# Single substitutions in a nanobody designed against a DUF952 protein

The target was a DUF952 domain-containing protein from an Acidimicrobiales bacterium.

Target sequence: MLLHIISKSDLERAKASGEIAPPSLESEGFVHCSYPDQLLIPANQRFHGRSDLVALVLNPAAIAQPLVVEDSYGSGTSFPHVYGPIPMDAIDRVIDFQPEPDGSFVLPPALRDSSHPDPESS

Starting nanobody (VHH), numbered sequentially along the chain: EVQLLESGGGLVQPGGSLRLSCAASGRTRLVLSQAWFRQAPGKERELVSEILISGRTNYADSVKGRFTISRDNSKNTLYLQMNSLKPEDTAVYYCNALYLEGGEIGNYWGQGTLVTVSS

The predicted pose of the binder on its target:
């Protein structure tokens, strides 16, 4: 499961343009993505306290651009990077991504193992 | 504000067909997802089928090949064509939709329509 954190306003703009092209694409050459088990690293490092975010579930098969799993900054953890804009057709699901009252993030129920017995959130 | 209204439920014999409709009214901007859920007596509500923001569709394994989700954007209506119905399909069926409007995500549910499959 490939994920991307984006603001709701940027998602609205991406609908109009047809693609997701965040500032990192220009400044770093790629779109920052993550897997579920590493989502909270960028969430709490880059987006602490932000209440305007969603997590996008992406379909890698709909992404023609190179997907490279790499540790570009020597952090000790490799992250998936997409070297080009992501088309809107690659978005499978949009998950509201709200911080806890202290501004930190936890994994949304929708991204937990679906085989777990817990009931689906409404 | 969005309102969802389901229709098309009823009593049908096993092997029969029904077509559910879900009409959306009110202000809608960006459709993030549209789905059908169902809840049988004494059971948890479960996803039956969905149309993702990409336009791709998903189905629960129990309904694959028998049910078809579709939509008509000109009528703001979501459909579920249910063929080869079985007694285990008996449930209240709910329409669900997520919209992004004015920087807010709205999660809307209809009141449900009962489908009973019985001889």
């Amino acid at each position: 499961m490939l994920l991307h954190i984006i603001s709701k306003s940027d998602l609205e703009r991406a609908k109009a343009s047809g693609e997701i092209a965040p500032p990192s694409l220009e400044s770093e050459g790629f779109v920052h993505c993550s897997y579920p088990d590493q989502l909270l690293i960028p969430a709490n490092q880059r987006f602490h306290g932000r209440s305007d975010l969603v997590a996008l579930v992406l379909n890698p098969a709909a992404i023609a651009q190179p997907l490279v799993v790499e540790d570009s900054y020597g952090s000790g953890t490799s992250f998936p990077h997409v070297y080009g804009p992501i088309p809107m057709d690659a978005i499978d699901r949009v998950i509201d991504f709200q911080p806890e009252p202290d501004g930190s993030f936890v994994l949304p129920p929708a991204l937990r193992d679906s085989s777990h017995p817990d009931p689906e959130s409404s | 504000e969005v309102q969802l209204l389901e229709s098309g439920g009823g009593l049908v014999q096993p092997g029969g067909s029904l077509r559910l409709s879900c009409a959306a009214s009110g202000r809608t901007r960006l459709v993030l997802s549209q789905a059908w859920f169902r809840q049988a007596p004494g059971k948890e509500r479960e996803l039956v089928s969905e149309i993702l923001i990409s336009g791709r569709t998903n189905y629960a394994d129990s309904v694959k090949g028998r049910f078809t989700i579709s939509r008509d954007n000109s009528k703001n209506t979501l459909y579920l064509q249910m063929n080869s119905l079985k007694p285990e399909d008996t449930a209240v069926y709910y329409c669900n939709a997520l919209y992004l409007e004015g920087g807010e995500i709205g999660n809307y549910w209809g009141q449900g329509t009962l489908v009973t499959v019985s001889s």

All structures and binding effects described here were computed, and none was measured.

## 1. L32I

Binding was evaluated for L32I in CDR1, which was predicted to hurt binding relative to the starting design, the initial baseline. Leu32 had rested against Val94 on a target strand, whereas the variant could not be placed reliably on the target. Isoleucine is similarly hydrophobic but branches closer to the backbone, suggesting that shape mattered here.

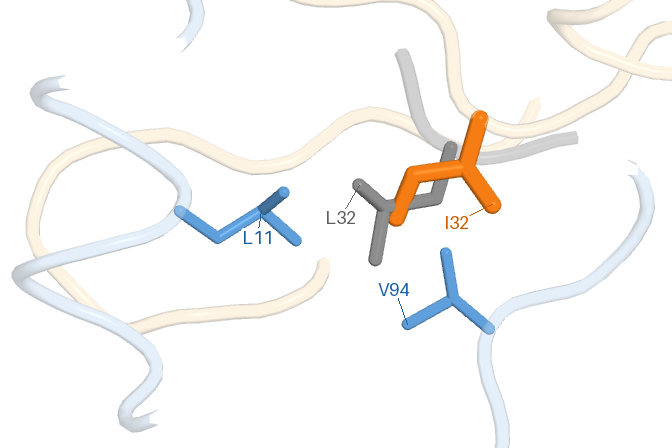
L32I near target Leu11 and Val94, with the old side chain in gray, the new one in orange and target residues in blue. Each close-up shows one of several predicted models, with close polar atoms joined by dashes; the description keeps to bonds found in a majority of the models.

## 2. I53F

In the I53F variant, the binder's predicted hold on the target was weaker. Ile53, in CDR2, had lain against the hydrophobic target residues Ile91 and Val94. No dependable binding geometry emerged with phenylalanine, so the contacts did not explain the loss in this background.

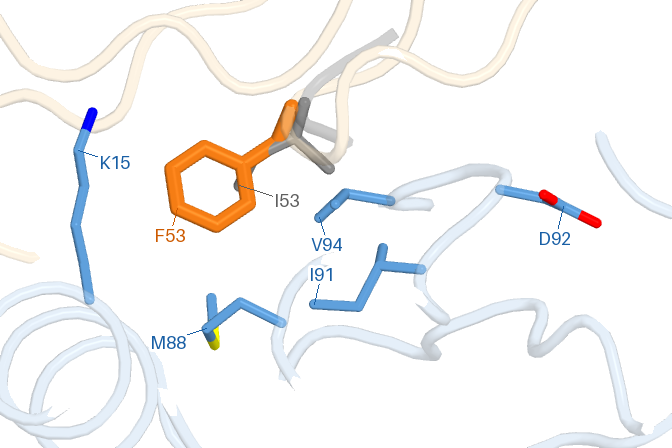
I53F with target Met88, Ile91, Asp92 and Val94.

## 3. L100R

As a result of L100R in CDR3, predicted affinity decreased. Leu100 had packed against Lys8 and Glu12 on a target helix, and the variant's placement was uncertain. Although arginine could in principle pair with Glu12, its length and the positive charge of Lys8 may have worked against it.

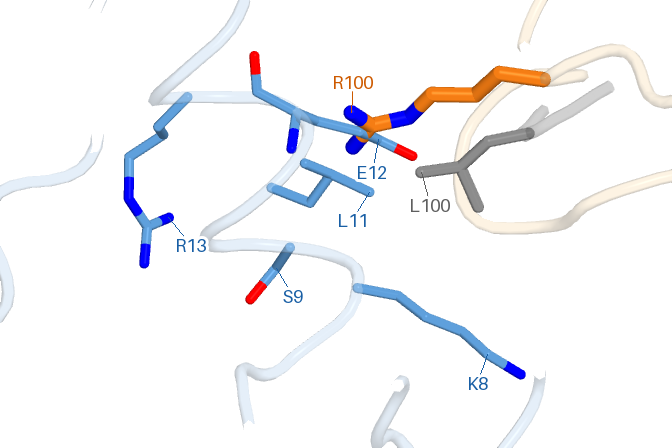
L100R superimposed on the baseline pose, near target Lys8, Leu11 and Glu12.

## 4. N107R

The computed consequence of N107R for complex formation was a loss. Asn107, in CDR3, had only grazed Ser122, the last target residue, and the variant had no well-defined binding mode. So marginal a contact offered little explanation.

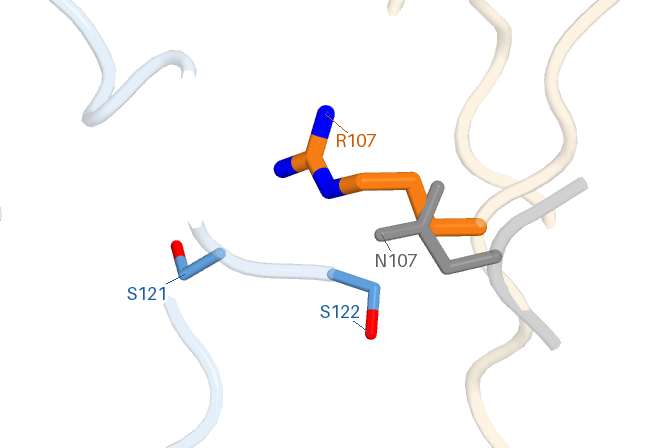
N107R beside target Ser121 and Ser122.

## 5. L32Y

The CDR1 substitution L32Y was predicted to impair binding. Leucine's contact with target Val94 gave way to a complex that could not be modelled with confidence. A larger, hydroxyl-bearing ring may have fitted this small nonpolar contact poorly.

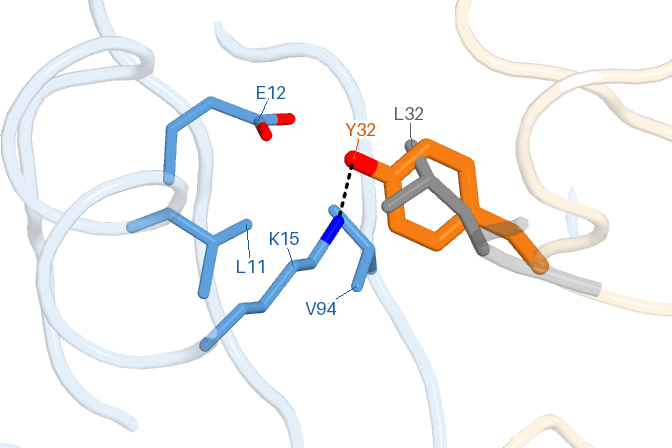
L32Y with target Leu11, Glu12, Lys15 and Val94.

## 6. L30E

In the L30E variant, the modelled grip on the target loosened. Leu30, in CDR1, had leaned on Lys15 in a target helix. Glutamate offered a complementary charge, but no reliable arrangement was found. Lysine also has a hydrocarbon stem, and packing against it may have been worth more than a possible salt bridge.

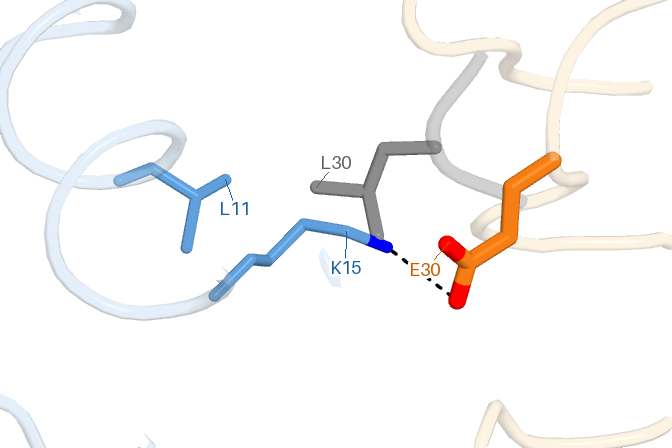
L30E beside target Leu11 and Lys15.

## 7. R29S

With R29S in CDR1, predicted affinity increased, and the variant became the baseline. Arg29 had made no persistent target contact, whereas the Ser29 backbone formed a hydrogen bond to target Lys15. The backbone of binder Gly102 also gained one to target Glu12. Removing a long, positive side chain near Lys15 may have let the binder's loops settle against this helix.

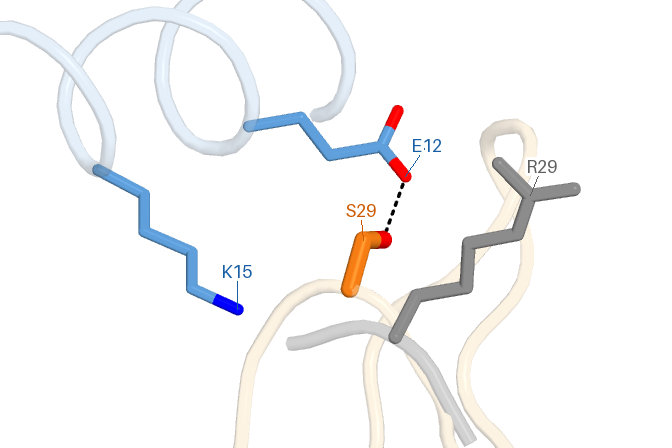
R29S with target Glu12 and Lys15.

## 8. E50D

For complex formation, E50D in CDR2 brought a large predicted loss. Glu50 had formed a salt bridge with Arg93 on a target strand, and the variant could not be positioned with certainty. Aspartate keeps the charge but is one methylene shorter, so the bridge probably depended on glutamate's reach.

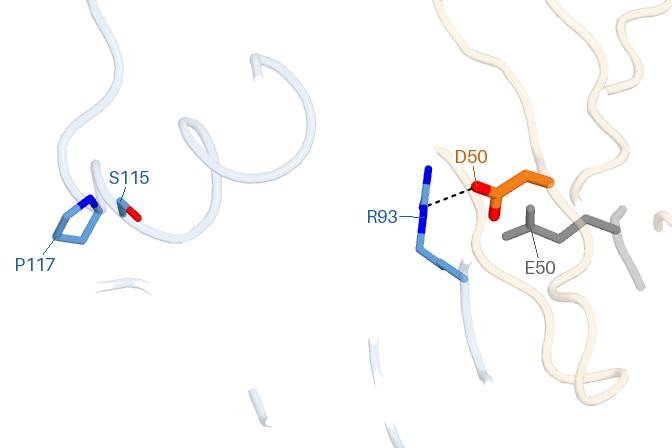
E50D with target Arg93, Ser115 and Pro117.

## 9. L98E

Binding was evaluated for L98E in CDR3, which was predicted to help greatly. Leu98 had lacked a consistent target contact, and Glu98 only brushed target Val94, so direct contacts did not account for the gain. An effect on loop conformation or overall charge was possible but untested. The substitution joined R29S in the baseline.

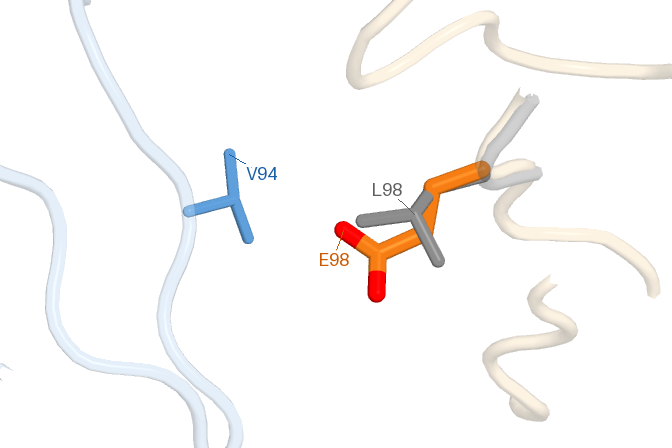
L98E near target Val94.

## 10. I53F

When I53F was made in the baseline carrying R29S and L98E, the binder's predicted hold was stronger, and the substitution was retained. In this background, Ile53 had contacted target Ile91 and Asp92. Phe53 lay against Met88, Ile91 and Val94 and shared a main-chain hydrogen bond with Asp92. Elsewhere, binder Leu100 lost its contact with target Leu11, and binder Gly102 lost its hydrogen bond to target Glu12.

The ring's wider coverage of the hydrophobic patch apparently outweighed those losses. Because the same substitution had been unfavorable in the starting design, its benefit evidently depended on R29S, L98E or both.

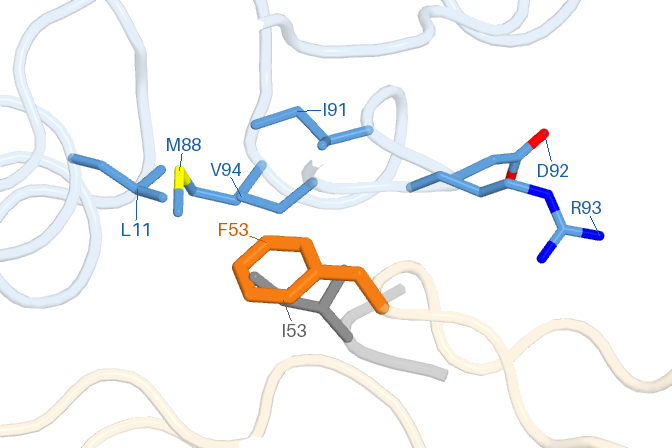
I53F among target Met88, Ile91, Asp92 and Val94.

## 11. E50K

As a result of E50K, computed affinity fell. The salt bridge from Glu50 to target Arg93 disappeared, and Lys50 found no lasting partner, as might be expected of a positive side chain near arginine. Together with E50D, this suggested that the position needed both negative charge and sufficient length.

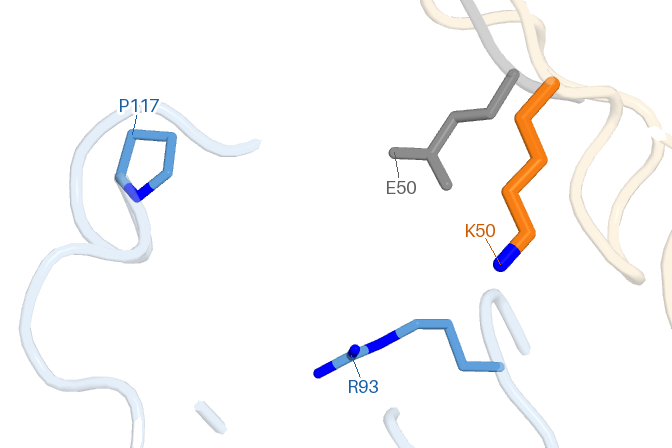
E50K with target Arg93 and Pro117.

## 12. F53L

The modelled effect of F53L on complex formation was a loss. Leu53 kept the main-chain hydrogen bond with target Asp92 and the contact with Ile91, but no longer reached Met88 or Val94. Binder Ser29 gained a backbone hydrogen bond to target Lys15, while binder Leu30 and Leu100 picked up target Met88 and Leu11, respectively. These additions did not compensate, supporting the inference that the ring was useful in this background because it spanned the patch.

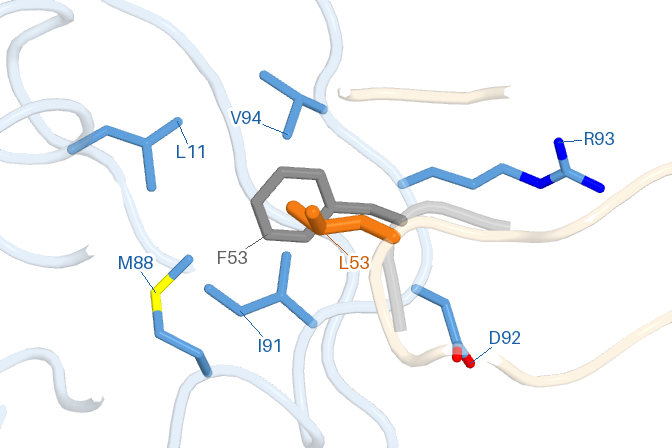
F53L with target Met88, Ile91, Asp92 and Val94.

## 13. L32N

The L32N substitution was predicted to hurt binding severely. Leu32 had still rested on target Val94 in the baseline, but the variant yielded no trustworthy model of the complex. Asparagine is close to leucine in size, so its polar amide was probably a poor partner for the nonpolar valine.

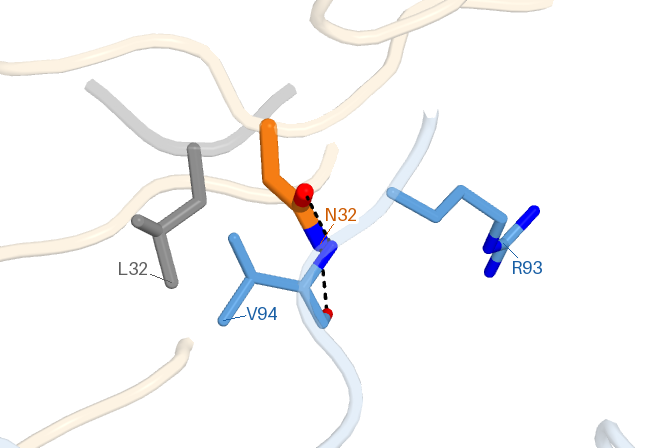
L32N beside target Arg93 and Val94.

## 14. S54W

In the S54W variant, the predicted hold on the target was far weaker. Ser54, in CDR2, had nestled against target Asp89 and Asp92, forming a main-chain hydrogen bond with Ile91 and a further hydrogen bond to Asp92. Trp54 contacted Met88 and Asp89 but made neither bond. The bulky indole probably prevented the close approach that these bonds required.

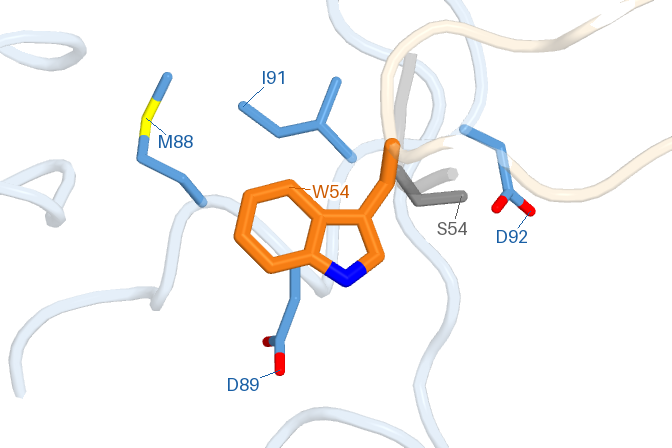
S54W with target Met88, Asp89, Ile91 and Asp92.

## 15. L32Y

When L32Y was introduced alongside R29S, L98E and I53F, predicted affinity dropped sharply. Tyr32 preserved leucine's contact with target Val94 and added one with Leu11, so the contacts alone did not explain the decline. The ring's bulk or its hydroxyl may have been hard to accommodate, consistent with the loss in the starting background.

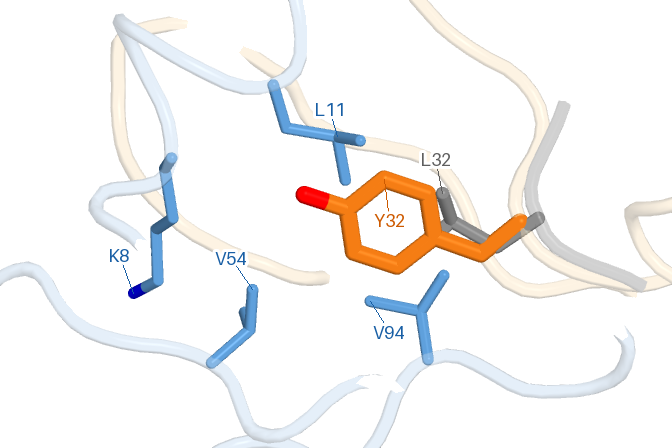
L32Y with target Lys8, Leu11, Val54 and Val94.

## 16. S54R

For complex formation, S54R meant a large computed loss. Arg54 contacted target Asn59 and Asp89, hydrogen-bonded to the Asp89 backbone and formed a salt bridge with Asp92, but lacked serine's main-chain bond with Ile91. Binder Arg56 also lost its contact with target Asn59. Elsewhere, binder Ser29 and Gly102 gained backbone hydrogen bonds to target Lys15 and Glu12, respectively, and binder Leu100 reached target Leu11.

As with tryptophan, a large side chain came at the expense of backbone pairing with Ile91. That close fit appeared to matter more than the added interactions.

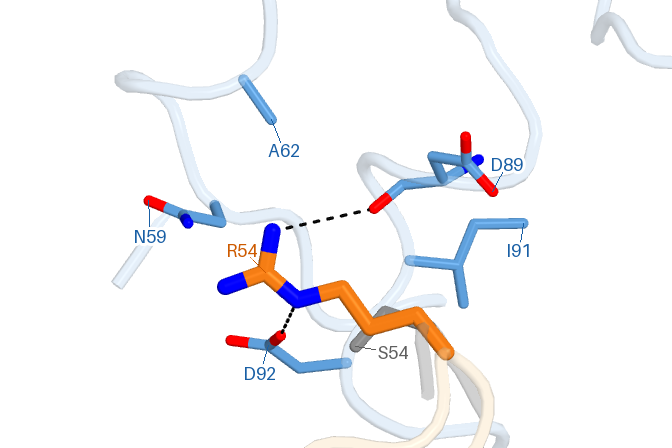
S54R with target Asn59, Asp89, Ile91 and Asp92.

## 17. F53E

Binding was evaluated for F53E, which was predicted to be strongly detrimental. Phe53 had covered target Met88, Ile91 and Val94 and paired with the Asp92 backbone, whereas the variant had no convincing placement. A carboxylate would probably be costly to bury on this hydrophobic patch and might also be repelled by Asp92.

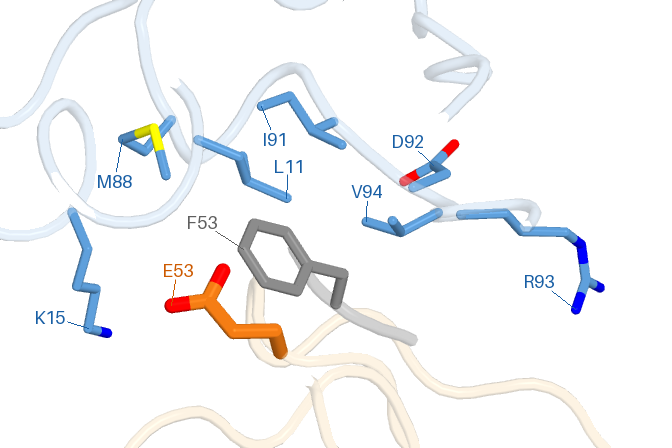
F53E superimposed on the baseline pose, near target Met88, Ile91, Asp92 and Val94.

## 18. L100R

With L100R added to the baseline carrying R29S, L98E and I53F, the binder's modelled hold was much weaker. Leu100 had lain against target Lys8 and Glu12, and the variant's binding geometry was unresolved. Arginine was thus disfavored in both backgrounds, suggesting that a compact nonpolar side chain suited this helix face despite the charged residues there.

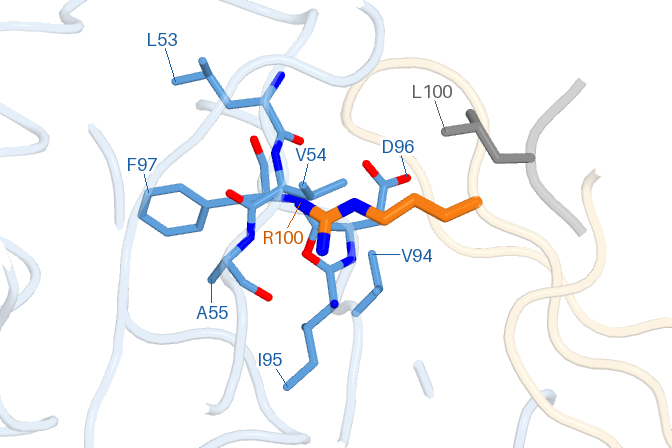
L100R superimposed on the baseline pose, with target Val54, Val94, Ile95 and Asp96.

## Final design and interface preferences

The best design carried R29S, L98E and I53F. It was predicted to bind far better than the starting nanobody, and its interface was modelled with confidence.

Final sequence: EVQLLESGGGLVQPGGSLRLSCAASGRTSLVLSQAWFRQAPGKERELVSEILFSGRTNYADSVKGRFTISRDNSKNTLYLQMNSLKPEDTAVYYCNAEYLEGGEIGNYWGQGTLVTVSS

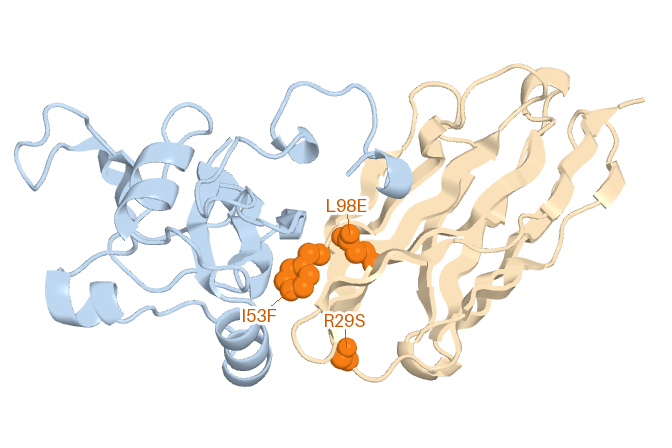
The final complex, with the target in pale blue, the binder in pale orange and side chains that differ from the start as orange spheres.

The predictions favored a binder whose CDR2 fitted closely along the target segment from Met88 to Val94. With Ser29 and Glu98 present, binder position 53 was best served by phenylalanine, which spanned target Met88, Ile91 and Val94. Position 54 favored a small serine, which allowed hydrogen bonds to the target's Ile91 backbone and to Asp92. Position 50 called for glutamate's charge and length opposite target Arg93. Binder Leu52 lay against target Asp92 and Arg93, and binder Arg56 contacted target Asn59 and formed a salt bridge with Asp92, although neither position was varied.

Around this core, the predictions favored leucine at binder position 32 against target Val94, at position 30 against Leu11 and Lys15, and at position 100 against Lys8 and Glu12. Binder Ile105, also unvaried, contacted target Lys8 and Asp96. Serine at position 29 and especially glutamate at position 98 were preferred despite making little direct contact in the final complex.

The predictions argued against large side chains at position 54, a shortened or reversed charge at position 50, leucine or glutamate at position 53, and isoleucine, tyrosine or asparagine at position 32. They also disfavored glutamate at position 30 and arginine at positions 100 and 107. A nearby opposite charge on the target was not, by itself, a reason to replace a well-fitted neutral side chain.